The target is an ester cyclase from Actinomycetes, possibly just one domain of the protein. Its binding site spans a helix, several strands and nearby loops, offering hydrophobic side chains, exposed backbone and a few charges.

Target sequence: MKDLVVQMISLLSDLVCTIDVGPLVDGDHVVVRWVATGHYGGGMPGAGAPVGREMTFHGTGILRIANDRVIEYWLNADTLDLMTQLPVGAG

The starting design is a 63-residue minibinder that meets this site with its first two helices.

Starting sequence: MSKTEKLAREYFRQLLLIYLTEEEDPETLEKLVRFAERNAEAQGAPPEFLEAVKAVKAAKAAQ

The two are predicted to dock like this:
Amino acid sequence: MKDLVVQMISLLSDLVCTIDVGPLVDGDHVVVRWVATGHYGGGMPGAGAPVGREMTFHGTGILRIANDRVIEYWLNADTLDLMTQLPVGAG
Amino acid sequence: MSKTEKLAREYFRQLLLIYLTEEEDPETLEKLVRFAERNAEAQGAPPEFLEAVKAVKAAKAAQ
Repeated sequence: MKDLVVQMISLLSDLVCTIDVGPLVDGDHVVVRWVATGHYGGGMPGAGAPVGREMTFHGTGILRIANDRVIEYWLNADTLDLMTQLPVGAG
Repeated sequence: MSKTEKLAREYFRQLLLIYLTEEEDPETLEKLVRFAERNAEAQGAPPEFLEAVKAVKAAKAAQ
């Protein structure tokens, strides 16, 4: 799961995440839909998109809380949809 | 901002500190630190979070 975050920040070095939906709370679990925005910094082999292309993508985070601490978490992001926003110029 | 939203942001900052603590590659750590600082600034994070980020970075450099 950490590898996903590292991959995202490597592609979009100025990445900023905000909450799009939620938070939704049920018992010990907190769920958010987040939105991340940044600019393509290069470094994707074969991608034709220009450096500086603004990109926006979404994901979901689920946290389990005990004693005011995150004790378990799940993160998912639509990074493949992010990749499809860069198809131009690959041609 | 609601109380629930403030708590959720705080919990995600805790997760980010876990990532920083676990990262052993210096280049990746630098990227994570910059991400943490940028998002803290954008969200108005409390000063204690930025101090924690600095502390993790300093501890890694001392090893």

Every structure and every effect on binding described here is computed, not measured.

The first trial changes binder Thr4 to Lys in the first helix and Phe35 to Lys in the second. Thr4 rests on target Pro23 and Val25, and Phe35 on target Ile9, Leu15 and Cys17. The pair comes out behind the start in the prediction and is dropped. The variant cannot be placed reliably. A charge may suit either nonpolar patch poorly, but the two effects cannot be separated.

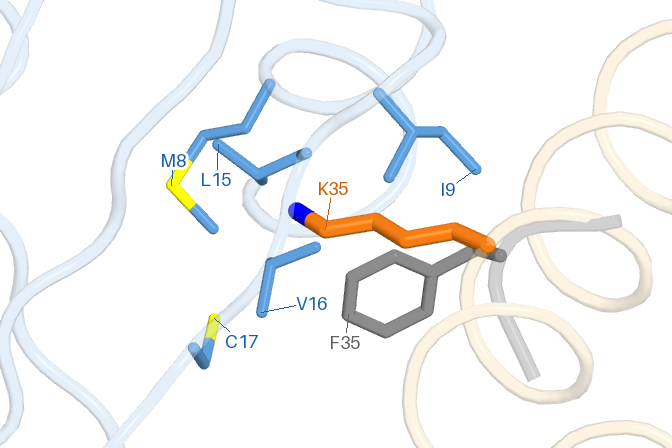
Phe35 to Lys, overlaid on the starting pose near target Ile9, Leu15 and Cys17, with the old side chain gray, the new one orange and target residues blue. Throughout, dashed lines are the polar contacts of just the one model drawn; a bond that most other predictions lack is treated as absent in the text.

Next come Phe12 to Thr and Tyr19 to Ile, both in the binder's first helix. Phe12 covers target Val32, Gly61 and Leu63, while Tyr19 meets target Lys2, Val5, Tyr73 and Leu75. The prediction is about level, so the start stays. Both smaller residues only graze the target, and a new contact between binder Ile18 and target Val70 may compensate.

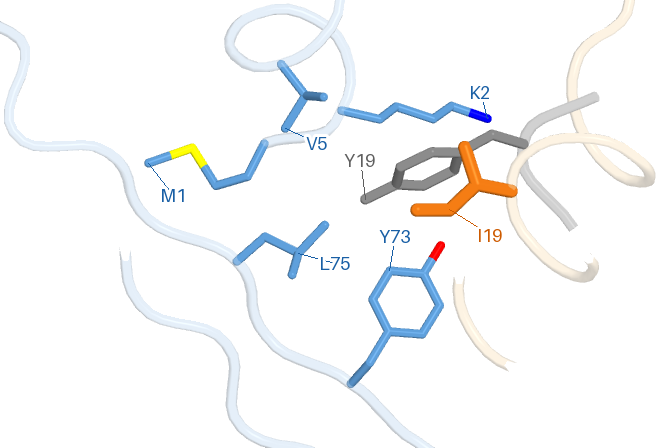
Tyr19 to Ile beside target Lys2, Val5, Tyr73 and Leu75.

The third trial combines Arg9 to Tyr, at a first-helix position touching target Ile19, with Tyr19 to Met, again removing the ring beside target Tyr73 and Leu75. This design comes out far ahead, and both replacements are carried forward. Tyr9 lies against target Thr18 and Ile19 and hydrogen-bonds to the latter's backbone, while Met19 keeps contact with target Lys2 and Val5. The added packing and bond could explain the gain, though flexible methionine may also fit better.

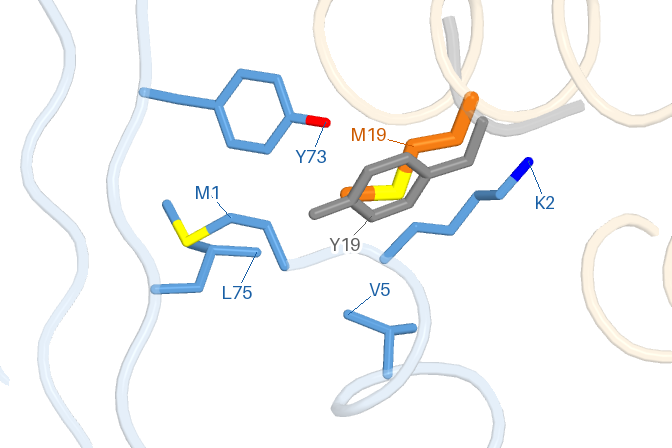
Tyr19 to Met among target Lys2, Val5, Tyr73 and Leu75.

Thr28 to Asp alters a second-helix residue that leans on target Val6. The prediction puts it ahead of the best design so far, and it is kept. Asp28 still touches Val6, and binder Glu23 loses its salt bridge to target Lys2, so the contacts do not explain the improvement.

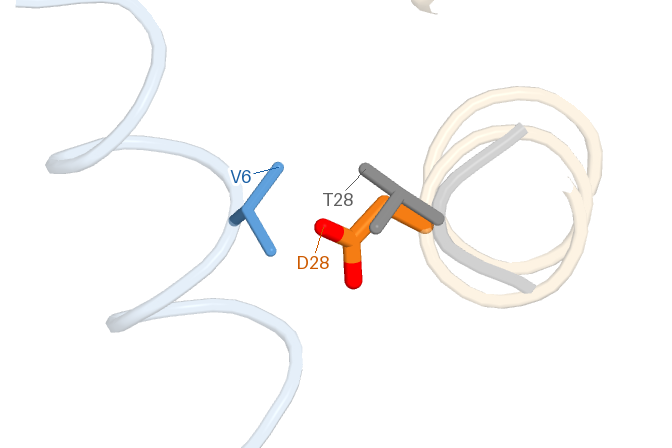
Thr28 to Asp next to target Val6.

Glu5 to Lys reverses a charge in the first helix, where the glutamate now touches target Ile19. The result is essentially unchanged, and Glu5 stays. Lysine makes the same contact, suggesting that charge matters little here.

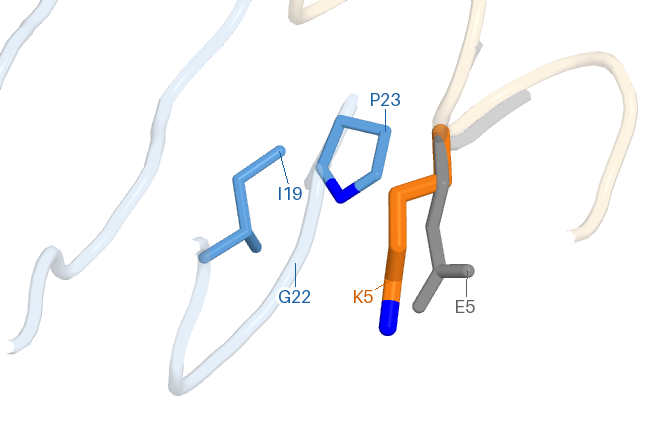
Glu5 to Lys near target Ile19, Gly22 and Pro23.

The sixth trial joins Leu15 to Gln with Asn39 to Gln. From the first helix, Leu15 presses against target Tyr73 and Leu75. From the second, Asn39 hydrogen-bonds to the backbone of target Leu15 and Cys17. The variant falls far behind. Gln15 leaves the hydrophobic patch for target Met1, and Gln39 retains only the Cys17 hydrogen bond. Either loss could contribute.

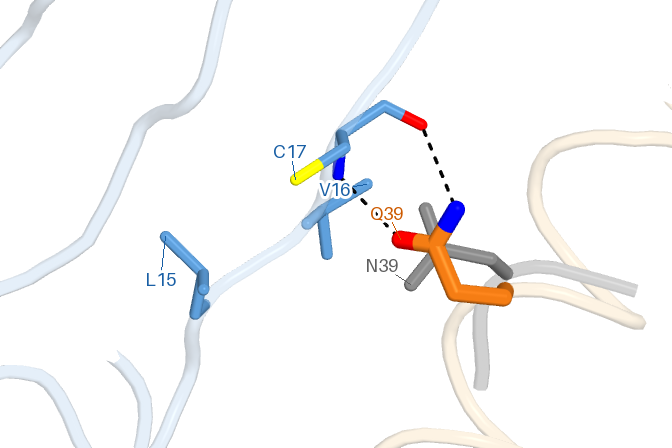
Asn39 to Gln alongside target Leu15, Val16 and Cys17.

Gln14 to Met replaces a first-helix amide that hydrogen-bonds to the backbone of target Asp68 and Val70. In the prediction it lands far behind the best design so far. Methionine touches both residues but cannot reproduce those bonds, which are probably what makes glutamine valuable here.

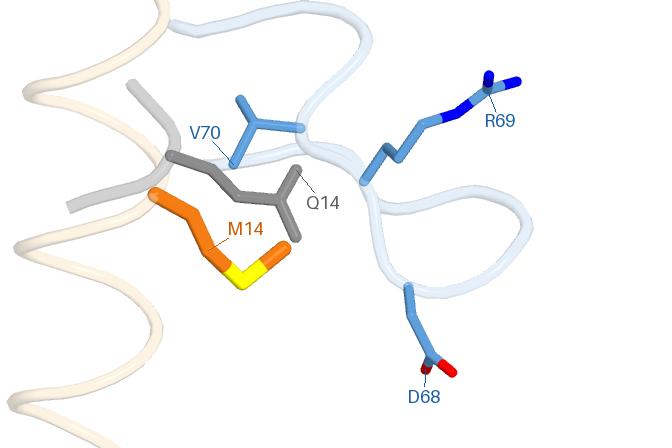
Gln14 to Met facing target Asp68, Arg69 and Val70.

Binder Leu15 to Gln is now tried alone, at the contact with target Tyr73 and Leu75. It comes out behind. Gln15 finds no stable partner, and binder Tyr11 loses its hold on target Ile65 and its hydrogen bond to target Asp68. Leucine's hydrophobic contact seems to help seat the whole helix.

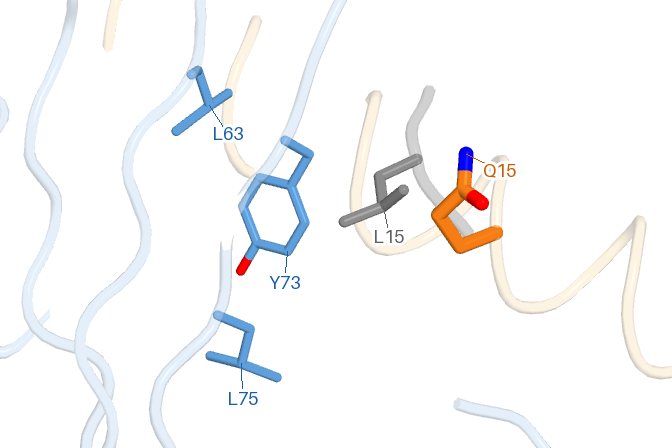
Leu15 to Gln near target Leu63, Tyr73 and Leu75.

Ala8 to Leu enlarges a first-helix residue sitting against target Pro23. The prediction places it far behind. Leucine also reaches target Ile19 and Val32, but binder Tyr11 loses its bond to target Asp68, and binder Phe12 leaves target Gly61. The extra bulk probably displaces its neighbors, so more contact at one position need not mean a better interface.

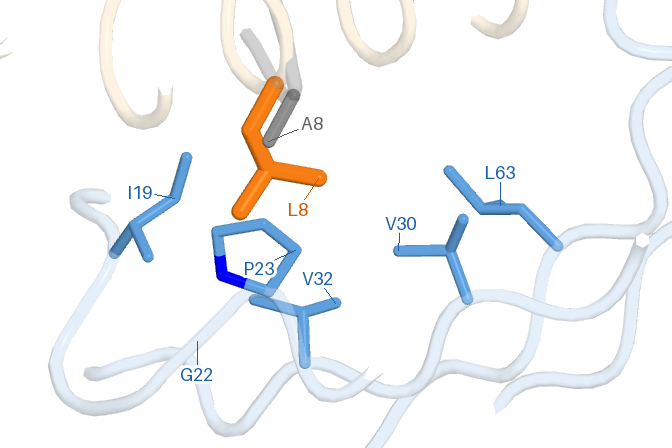
Ala8 to Leu amid target Ile19, Pro23 and Val32.

The tenth trial pairs binder Lys3 to Pro with Leu15 to Gln. Lys3 has no lasting target contact, whereas Leu15 covers target Tyr73 and Leu75. Together they come out far behind. Gln15 shifts to target Met1, and Pro3 finds no partner. The setback exceeds that of Gln15 alone, perhaps because proline alters the start of the first helix.

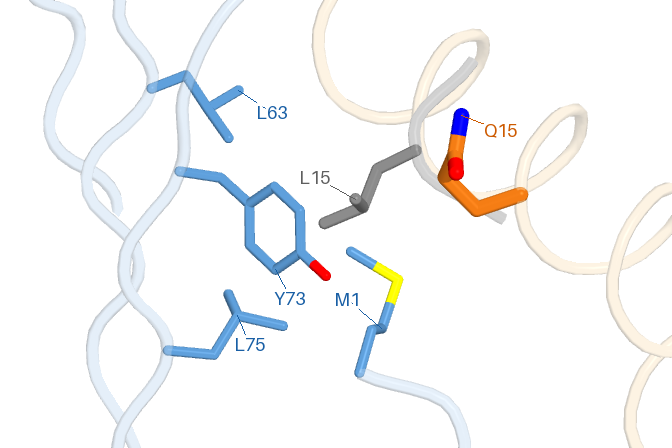
Leu15 to Gln with target Met1, Leu63, Tyr73 and Leu75.

Ile18 to Phe, at a first-helix contact with target Val70, arrives with Asn39 to Gln, at the bonds to target Leu15 and Cys17. This pair ends up behind the best design so far. Phe18 adds target Ile71 and Tyr73, but Gln39 again misses the bond to target Leu15, and binder Tyr11 parts from target Asp68. Lost hydrogen bonds may outweigh the added packing.

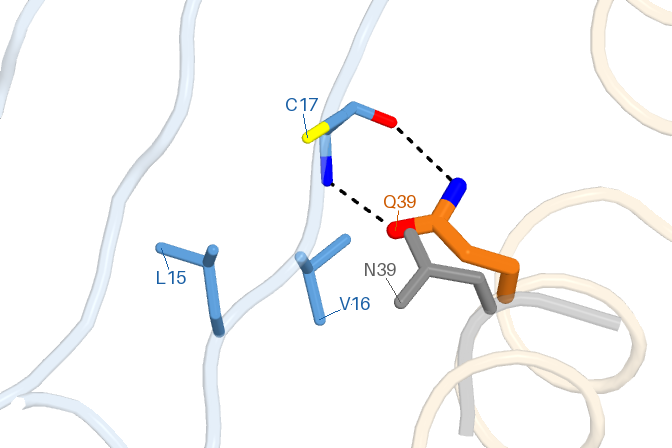
Asn39 to Gln beside target Leu15, Val16 and Cys17.

Binder Phe12 to Gln removes a ring that currently spans target Val32, Trp34, Gly61 and Leu63. The design drops behind in the prediction. Gln12 merely brushes target Cys17, and a polar amide is probably a poor cover for this hydrophobic face of the strands.

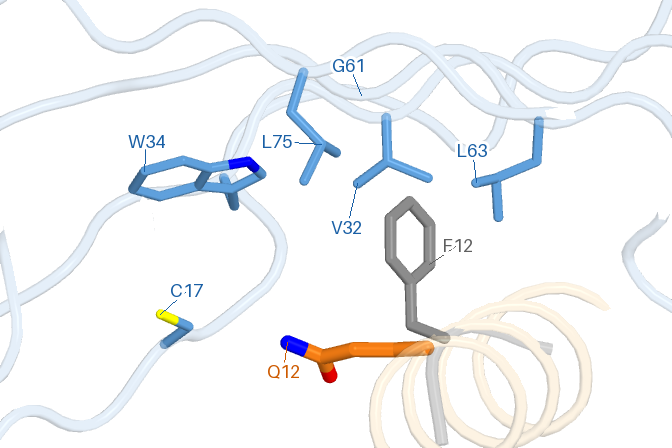
Phe12 to Gln over target Val32, Trp34, Gly61 and Leu63.

Phe12 to Gln and Leu15 to Gln are then combined, changing the binder's contacts with both that face and target Tyr73 and Leu75. The combination comes out far behind, further than either alone. Gln12 touches target Trp34 and Gln15 has no steady partner, consistent with two hydrophobic losses adding up.

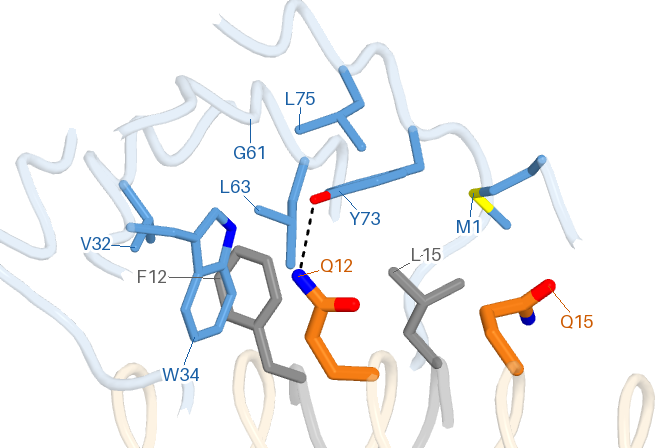
Phe12 to Gln and Leu15 to Gln near target Val32, Trp34, Leu63, Tyr73 and Leu75.

The fourteenth trial changes binder Thr4 to Val, against target Pro23, and Gln14 to Tyr, where the amide bonds to target Asp68 and Val70. It too falls far behind. Val4 keeps its contact, while Tyr14 lies on target Arg69 and Val70 without the backbone bonds. As with methionine, their loss is the likely cause, although Val4 is not tested separately.

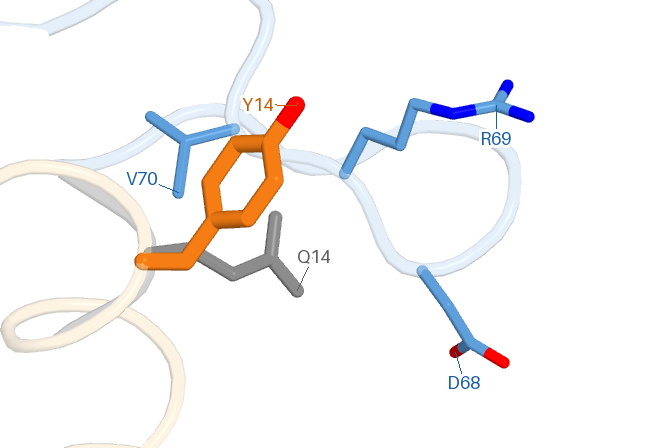
Gln14 to Tyr facing target Asp68, Arg69 and Val70.

Thr4 to Ser comes with Arg38 to Val. Binder Thr4 touches target Pro23, and Arg38, in the second helix, lies on target Asp14 and Val16. The pair comes out ahead in the prediction and is carried forward. Both new residues only skim the target, but binder Asp25 and Asp28 gain salt bridges to target Lys2, and binder Met19 reaches target Asp3. Smaller side chains may let the binder settle toward these partners.

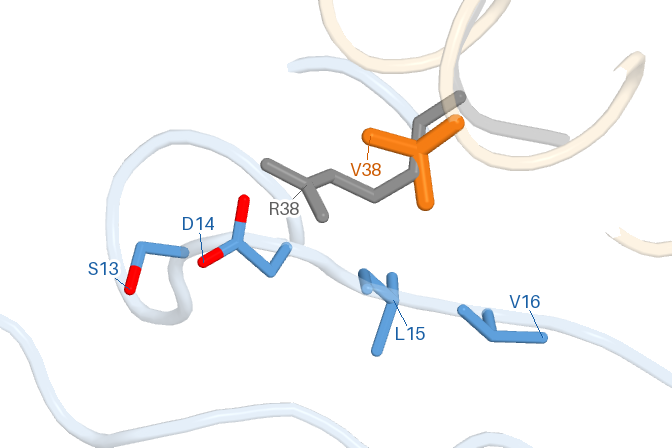
Arg38 to Val near target Ser13, Asp14, Leu15 and Val16.

On that design, Ser4 to Asp and Lys31 to Glu are tried together. Binder Ser4 grazes target Pro23, while Lys31, in the second helix, rests on target Ile9 and hydrogen-bonds to target Ser10. The prediction puts the variant behind. Asp4 sits against Pro23, but Glu31 makes only faint contact and lacks the bond, and binder Asp25 loses its salt bridge. Lysine's reach and hydrogen-bond donor may be missed, though Asp4 could share the blame.

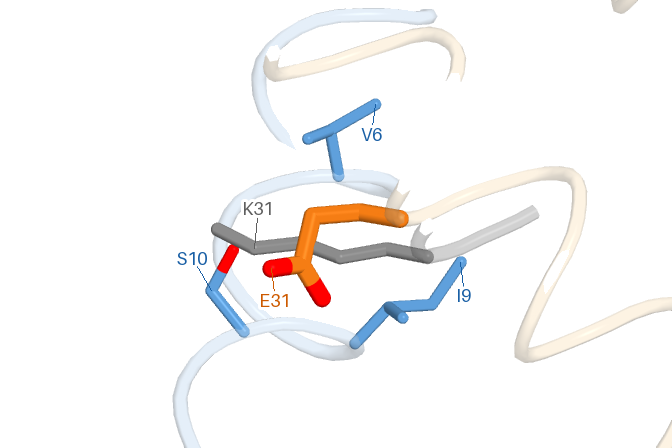
Lys31 to Glu beside target Val6, Ile9 and Ser10.

Binder Glu5 to Gln, at the contact with target Ile19, is paired with Phe12 to Val, over target Val32, Gly61 and Leu63. This comes out behind the best design so far. Both new residues touch the target only lightly, and the salt bridges to target Lys2 disappear. Valine may be too short for the patch, but similarly sized threonine is tolerated in an earlier pairing, so context probably matters.

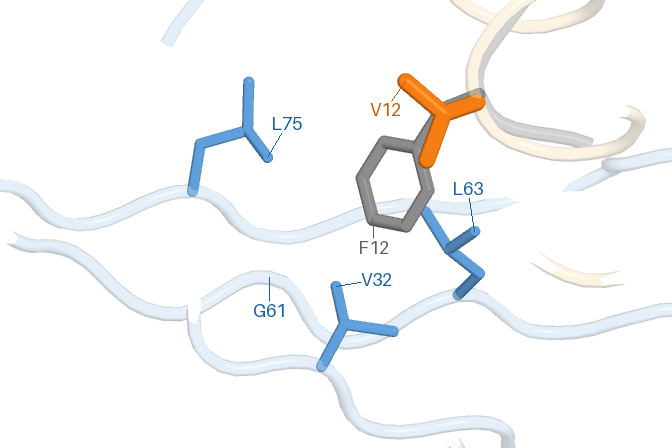
Phe12 to Val over target Val32, Gly61, Leu63 and Leu75.

The best design overall comes from the fifteenth trial and carries Thr4 to Ser, Arg9 to Tyr, Tyr19 to Met, Thr28 to Asp and Arg38 to Val. It is far ahead of the start in the prediction, with a confidently modelled interface.

Final sequence: MSKSEKLAYEYFRQLLLIMLTEEEDPEDLEKLVRFAEVNAEAQGAPPEFLEAVKAVKAAKAAQ

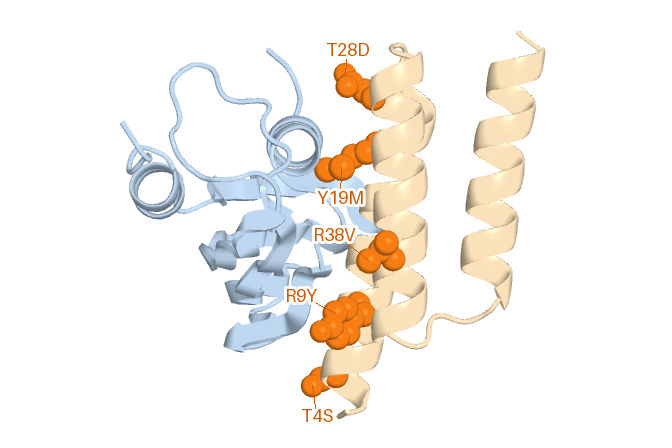
The final complex, with the target pale blue, the binder pale orange and the replaced side chains as orange spheres.

The predictions favor a binder whose first helix lays hydrophobic side chains on the target's strands, with Leu15 and, less strictly, Phe12, while position 8 stays small. They also favor hydrogen bonds to the target's backbone, most clearly from binder Gln14 and, judging from paired replacements, from Tyr9 and Asn39. Binder Tyr11 bonds to target Asp68, while binder Met19, Lys31 and Phe35 cover the target's helix and acidic residues at 25 and 28 meet target Lys2. Smaller residues suit positions 4 and 38 when introduced together. The changes to avoid are bulk at 8, glutamine at 12 or 15, and any residue at 14 that gives up the backbone bonds.